Student: The target is a type II toxin-antitoxin system HicA family toxin from Pleosporales.

Target sequence: MKVNKRSYGTLRAMFPNTPEERRKEVDWDVFVAALGEAGFAARSGGGSMVSFKERAGTGTIIFHKPHPTPKIDPIMLQSMGKRMNKWFRWHRGVFAVVEKGDLD

Starting binder sequence: GIRKAIRELKKLEKEAKKAKNAKEYRKVAKKAKKVLLELKKEGKFKKHYSRVINYIISYFDDLDQFENANMVVQAIEDTIDTLELLLARMQ

In silico complex, binder last:
Amino acid sequence: MKVNKRSYGTLRAMFPNTPEERRKEVDWDVFVAALGEAGFAARSGGGSMVSFKERAGTGTIIFHKPHPTPKIDPIMLQSMGKRMNKWFRWHRGVFAVVEKGDLD
Amino acid sequence: GIRKAIRELKKLEKEAKKAKNAKEYRKVAKKAKKVLLELKKEGKFKKHYSRVINYIISYFDDLDQFENANMVVQAIEDTIDTLELLLARMQ
Repeated sequence: MKVNKRSYGTLRAMFPNTPEERRKEVDWDVFVAALGEAGFAARSGGGSMVSFKERAGTGTIIFHKPHPTPKIDPIMLQSMGKRMNKWFRWHRGVFAVVEKGDLD
Repeated sequence: GIRKAIRELKKLEKEAKKAKNAKEYRKVAKKAKKVLLELKKEGKFKKHYSRVINYIISYFDDLDQFENANMVVQAIEDTIDTLELLLARMQ
């Protein structure tokens, strides 16, 4: 999956390998944008539960918007990664940055 | 503690896989919330881990968002995964 550099960092932190990644707190809106770039469109019913629907398939996954502060704890981000692995076979190796020349 | 909660949640996961209708799988989700509430009452978790436990408890507050048994199964599996991560961090 090709994504922009910010989304790449967010998505790789769901499968952390470094101390920096393991302490990465991610804003909810940044996470939603990253999943959107990775092919999962958010559909909110107005509550704290947000449904993410696969654009190129039939899969749906629900993640809970954190409260009172809309920041995802690094432990929860890693747990979200485990769910994406189980349901959609995501792992840190499936992501690539859109060509470097295009971003630099 | 956490080990007991994980064992109970694994039993509930099996129960959810057998559920035939919304009443059945949402009842399993409600039981999962109870397991986590008991864990929170029994545990002496530091502030960070207590916040994580509160977050996974809240996943089961809105039972109507569970539209099929697989969603409950996956929520319980995510809960087990989170508890295993907490257990590893507490070492």

Tutor: Every complex here is modelled and every outcome predicted from those models, not measured.

Student: What does Y59R do in the first trial?

Tutor: Binder Tyr59, in helix 3, rests against target His64. With arginine there, predicted affinity is lower, so the starting design remains the parent. Arg59 keeps that contact and adds a backbone hydrogen bond, but some packing on target Ile75 and Met76 is lost elsewhere. An aromatic ring may seat the helix better than a flexible, charged chain.

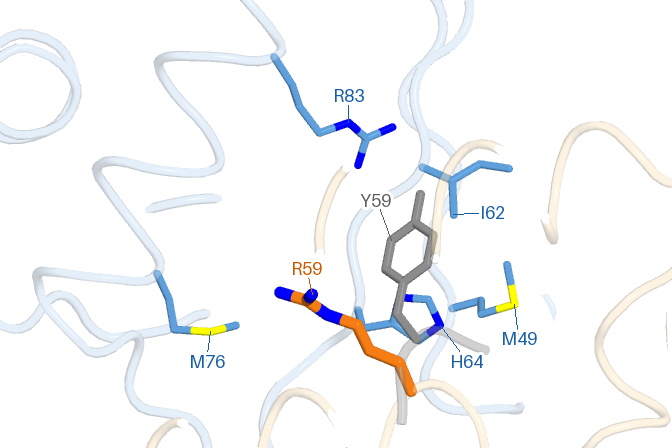
Y59R near target Ile62, His64 and Met76, with the old side chain gray, the new one orange and target residues blue. Throughout, dashed lines are the polar contacts of just the one model drawn; some don't hold up in repeat predictions, and the text doesn't count them.

Student: And H48Y?

Tutor: Binder His48, also in helix 3, hydrogen-bonds to target Asp73 and lies against it and Ile75. The calculation strongly disfavors the substitution. Tyr48 finds no lasting contact, probably because its longer side chain cannot place a donor where histidine does.

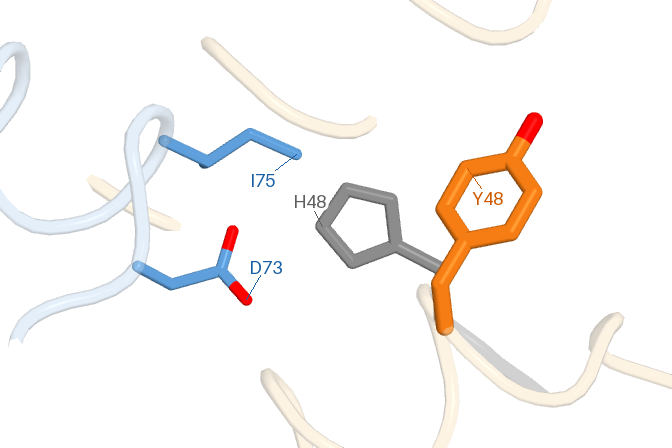
H48Y beside target Asp73 and Ile75.

Student: What about V52H, a turn further along?

Tutor: Binder Val52 touches target Ile75. Histidine is predicted to be damaging. It reaches target Asp73, Ile75 and Met76 and hydrogen-bonds to Asp73, while binder His48 loses its own bond to that aspartate. The histidines may be competing for one partner.

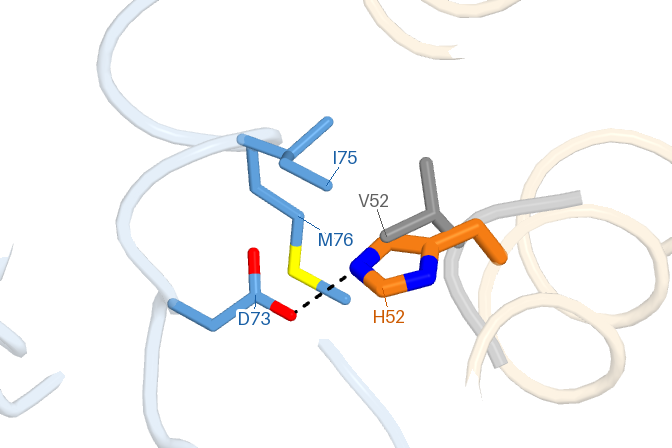
V52H with target Asp73, Ile75 and Met76.

Student: How does E77P fare?

Tutor: Binder Glu77, in helix 4, only grazes target Lys86. By the model, the proline variant is far less likely to bind. No reliable placement on the target emerges. Proline lacks the backbone amide hydrogen that a helix relies on, so it probably distorts helix 4.

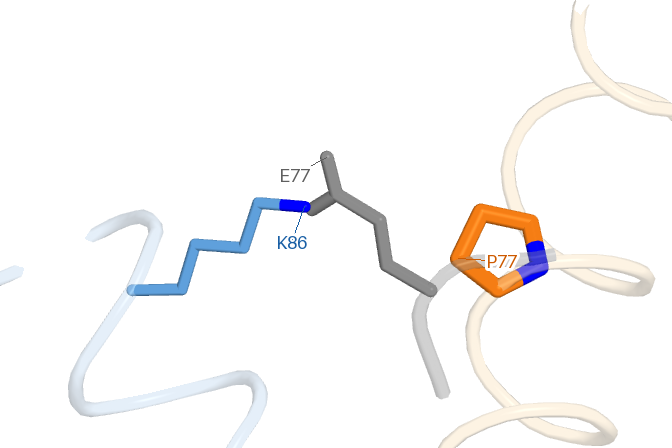
E77P and target Lys86.

Student: What happens with Y55V?

Tutor: Binder Tyr55, in helix 3, hydrogen-bonds to the backbone of target His64 and contacts His64, Pro66 and Met76. The substitution is predicted to be advantageous, and this design becomes the parent. Val55 merely brushes target His67 and Met76. Elsewhere, binder Arg89 gains a hydrogen bond to target Gln78, and binder Asp78 loses one to target Ser79. The contacts do not readily explain the gain, though a smaller residue might let the helices settle better.

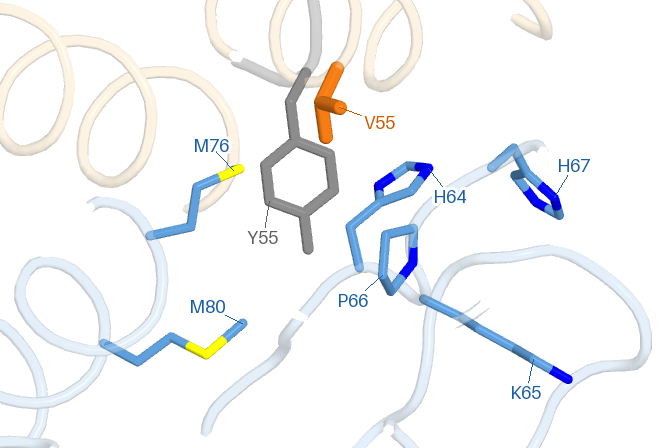
Y55V among target His64, Pro66, His67 and Met76.

Student: What of the pair L86K/R89S?

Tutor: Both of these helix 4 residues lean on target Ile75, and Arg89 has its bond to target Gln78. Predicted affinity is much lower. Neither new side chain holds a contact, so uncovering the hydrophobic Ile75 is a likely cost, although the trial cannot divide the blame between them.

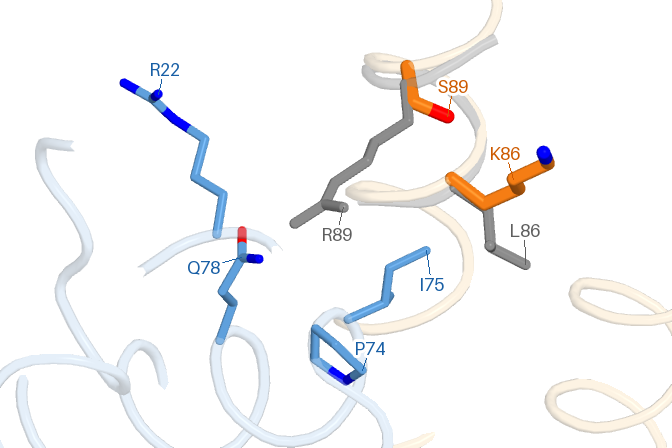
L86K/R89S near target Ile75 and Gln78.

Student: And H48Y on the parent that carries Val55?

Tutor: Binder His48 still bonds to target Asp73 and touches Ile75. Again the change is predicted to be highly deleterious. This time Tyr48 does contact Ile75, and binder Arg51 forms a salt bridge with Asp73, but neither seems to replace the histidine's hydrogen bond.

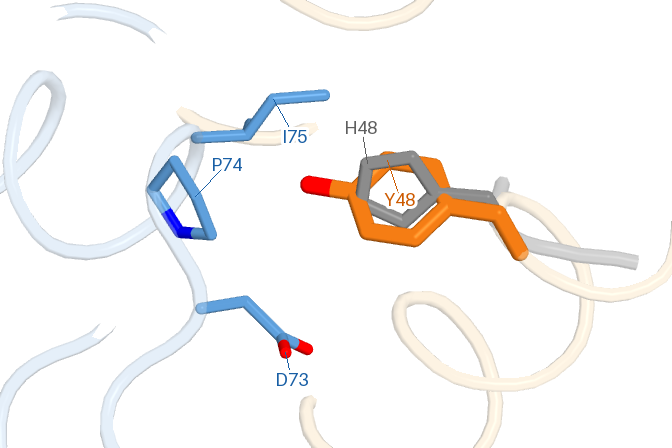
H48Y with target Asp73, Pro74 and Ile75.

Student: What does D78E do?

Tutor: Binder Asp78, in helix 4, has a salt bridge to target Arg83 and a backbone hydrogen bond with target Ser79. The calculation favors glutamate, which joins Val55 in the parent. Glu78 keeps those interactions, adds a further hydrogen bond to Ser79 and packs against it. The extra methylene probably gives it a more comfortable reach.

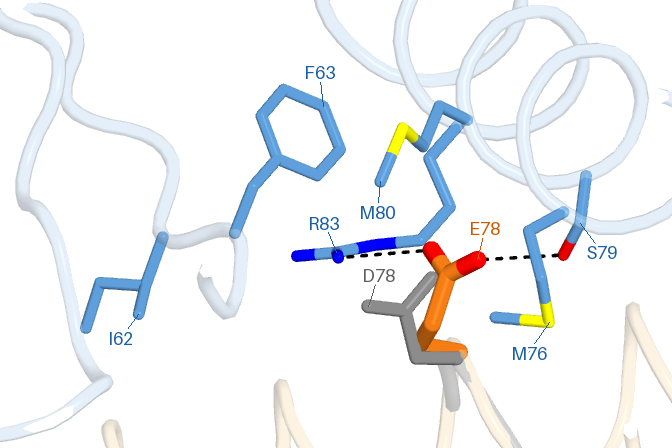
D78E facing target Ser79, Met80 and Arg83.

Student: How about F66L?

Tutor: Binder Phe66 sits in a loop against target Met49. Leucine is predicted to be neutral, and the parent keeps phenylalanine. Leu66 has no persistent contact, and binder Gln65 also leaves Met49, which suggests that this packing contributes little.

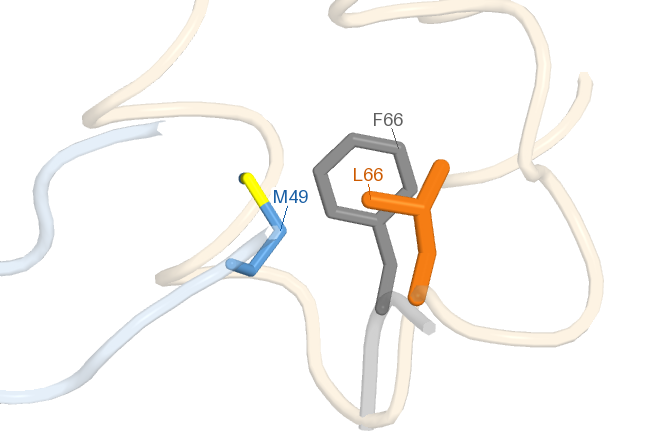
F66L next to target Met49.

Student: And E78M?

Tutor: Binder Glu78 hydrogen-bonds to target Ser79 and pairs with target Arg83. Methionine is predicted to be tolerated, with no clear gain, so Glu78 stays. Met78 gives up the polar bonds but lies along target Ser79, Met80 and Arg83, while binder Asp81 picks up a salt bridge to Arg83. Length and packing may therefore matter more here than charge.

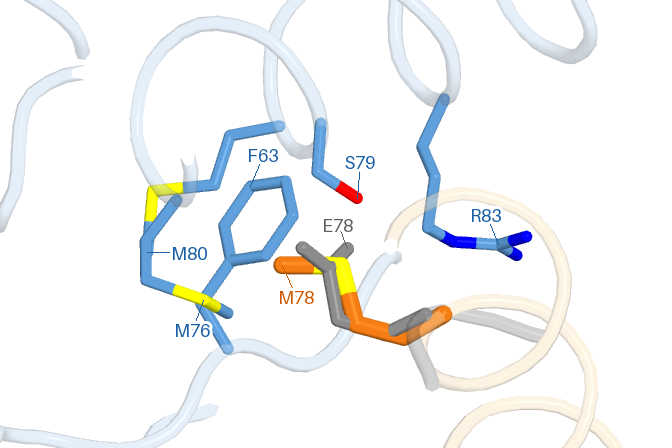
E78M with target Ser79, Met80 and Arg83.

Student: What comes of Q74D/E77L?

Tutor: In this parent, binder Gln74 in helix 4 touches target Ile62 and hydrogen-bonds to its backbone and to target Arg83. Binder Glu77 now forms salt bridges with target Arg83 and Lys86 and a hydrogen bond with Trp87. Together the substitutions are predicted to be severely damaging. Asp74 pairs with Arg83 but leaves Ile62, and Leu77 scarcely reaches Lys86 and Trp87. Dismantling this polar network is the probable cause, though this trial alone cannot separate the two changes.

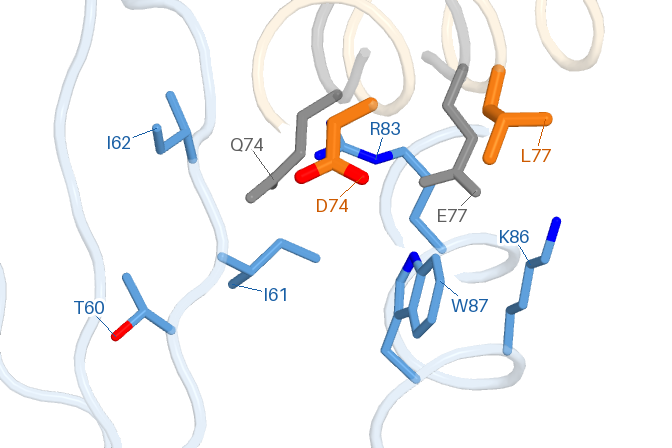
Q74D/E77L near target Ile62, Arg83, Lys86 and Trp87.

Student: What about T82Q?

Tutor: Binder Thr82, in helix 4, contacts target Met76 and hydrogen-bonds to target Ser79. The model makes this variant much less likely to bind. Gln82 retains both partners but loses the backbone bond with Ser79, and binder Val52, Ile56 and Tyr59 lose packing on target Ile75 or Met76. The longer side chain may crowd the site and shift helix 3.

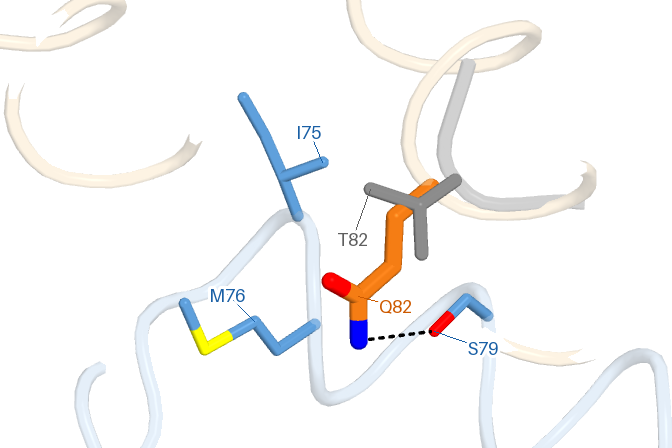
T82Q against target Ile75, Met76 and Ser79.

Student: And E77L by itself?

Tutor: Binder Glu77 engages target Arg83, Lys86 and Trp87. Predicted affinity is lower. Leu77 keeps only packing on Trp87, and binder Glu78 loses contacts with target Ser79, so an acid seems to suit this basic patch. The penalty is smaller than for the pair, implying that Q74D adds harm there.

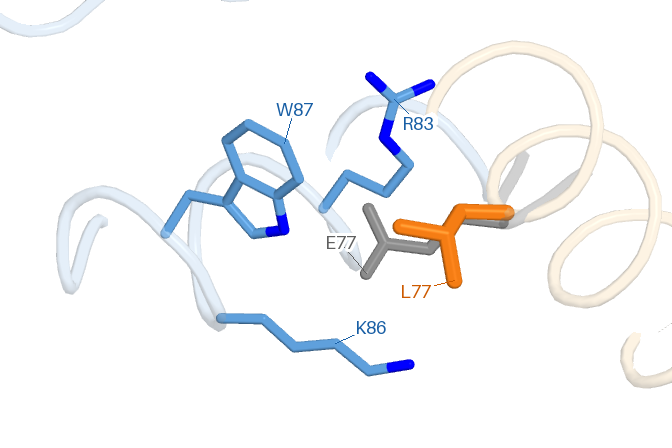
E77L with target Arg83, Lys86 and Trp87.

Student: How does Q65K/M71E turn out?

Tutor: Binder Gln65, in the loop, hydrogen-bonds to the backbone of target Ser48, and both it and binder Met71 in helix 4 touch target Met49. The pair is predicted to be beneficial, and both enter the parent. Lys65 lies over target Gly46 and Gly47, Glu71 contacts target Met49 and Ile62, and binder Gln74 gains packing on target Ile61. A better fit along the target's strands is plausible, but neither substitution can be credited alone.

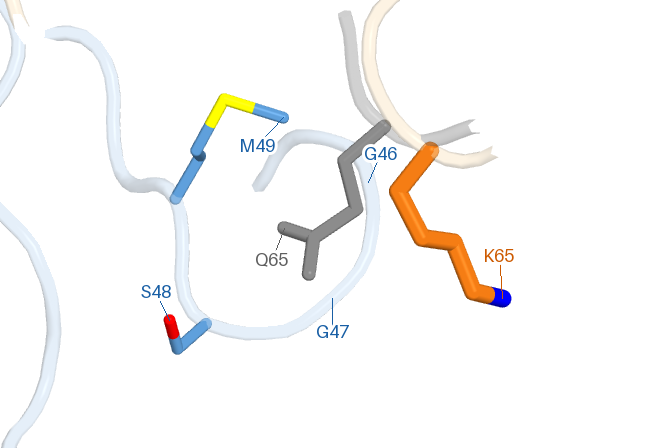
Q65K beside target Gly46, Gly47, Ser48 and Met49.

Student: What does V52I change?

Tutor: Binder Val52 now rests on target Ile75 and Met76. Predicted affinity is about the same, and valine stays. Ile52 also reaches target Asp73, but binder Tyr49 loses contact with Ile75, as do binder Ile56 and Thr82 with Met76. The added bulk seems just to redistribute the packing.

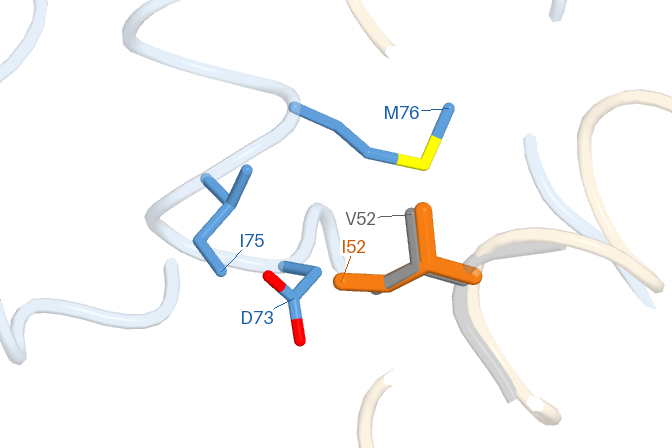
V52I with target Asp73, Ile75 and Met76.

Student: And Y59I?

Tutor: In this parent, binder Tyr59 spans target His64 and Met76. Isoleucine is disfavored by the calculation. It touches only His64, and binder Glu78 trades contacts with target Ser79 for His64 and Met76. Taken with the arginine result, this suggests that the site prefers a broad ring.

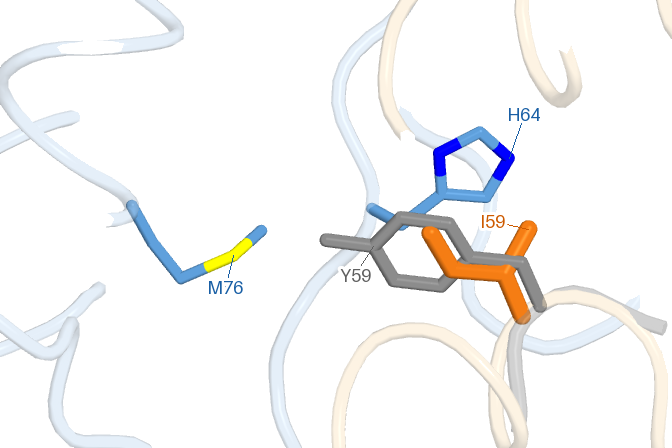
Y59I near target His64 and Met76.

Student: What about L86I?

Tutor: Binder Leu86 sits against target Ile75. The swap is predicted to be neutral, leaving the parent unchanged. Ile86 keeps that contact, although binder Leu85 loses its own with Ile75. Either branched hydrophobic side chain appears to serve.

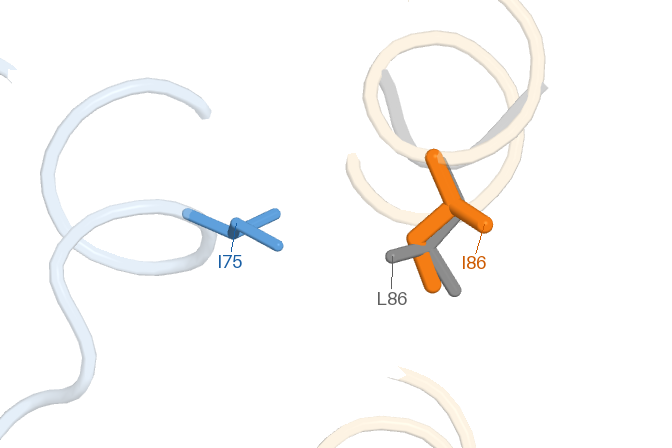
L86I beside target Ile75.

Student: And K44V/Y59I?

Tutor: Binder Lys44 is in a loop with no regular target contact, while Tyr59 touches target His64 and Met76. The combination is predicted to be strongly deleterious. Val44 likewise stays off the target, Ile59 again keeps only His64, and binder His48 loses its hold on target Asp73 and Ile75. Because the drop exceeds that for Y59I alone, K44V probably contributes, perhaps by altering the loop that positions His48.

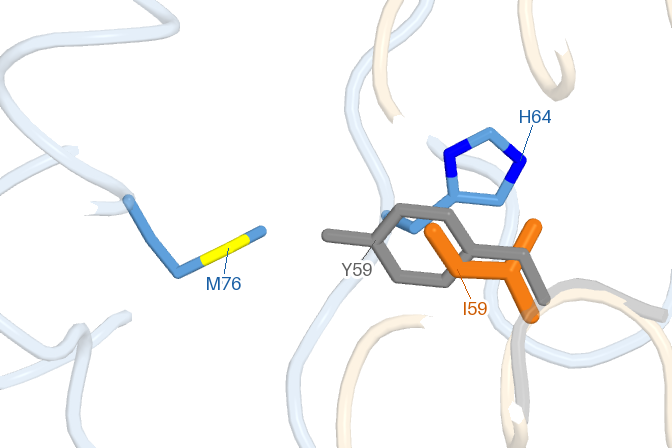
Y59I with target His64 and Met76.

Student: Which design is best overall?

Tutor: The one carrying Y55V/Q65K/M71E/D78E. Its predicted affinity is far higher than the starting design's, and its interface is modelled with confidence.

Final sequence: GIRKAIRELKKLEKEAKKAKNAKEYRKVAKKAKKVLLELKKEGKFKKHYSRVINVIISYFDDLDKFENANEVVQAIEETIDTLELLLARMQ

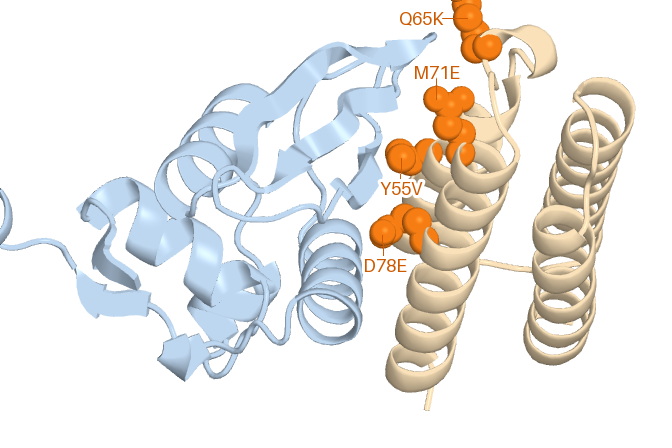
The whole final complex, with the target pale blue, the binder pale orange and the side chains that differ from the start as orange spheres.

Student: So what does this target want from a binder?

Tutor: The predictions favor covering target Ile75 and Met76 with nonpolar surfaces from binder Tyr49, Val52, Ile56, Leu85 and Leu86, with Arg89 alongside and isoleucine tolerated at 52 or 86. Around that patch, they favor binder His48 bonding to target Asp73, tyrosine at 59 against target His64, compact Thr82 at target Ser79, and valine over tyrosine at 55.

Toward target Arg83, Lys86 and Trp87, they favor an acid at binder position 77 and a long side chain, glutamate or methionine, at 78. Along the target's strands, they favor binder Gln74 reaching the backbone of target Ile62, and binder Lys65 and Glu71 as a pair.

They disfavor proline at binder position 77, tyrosine at 48, histidine at 52, glutamine at 82, and replacing Leu86 and Arg89 together with lysine and serine. They also suggest care with binder Lys44, even though it makes no lasting contact with the target.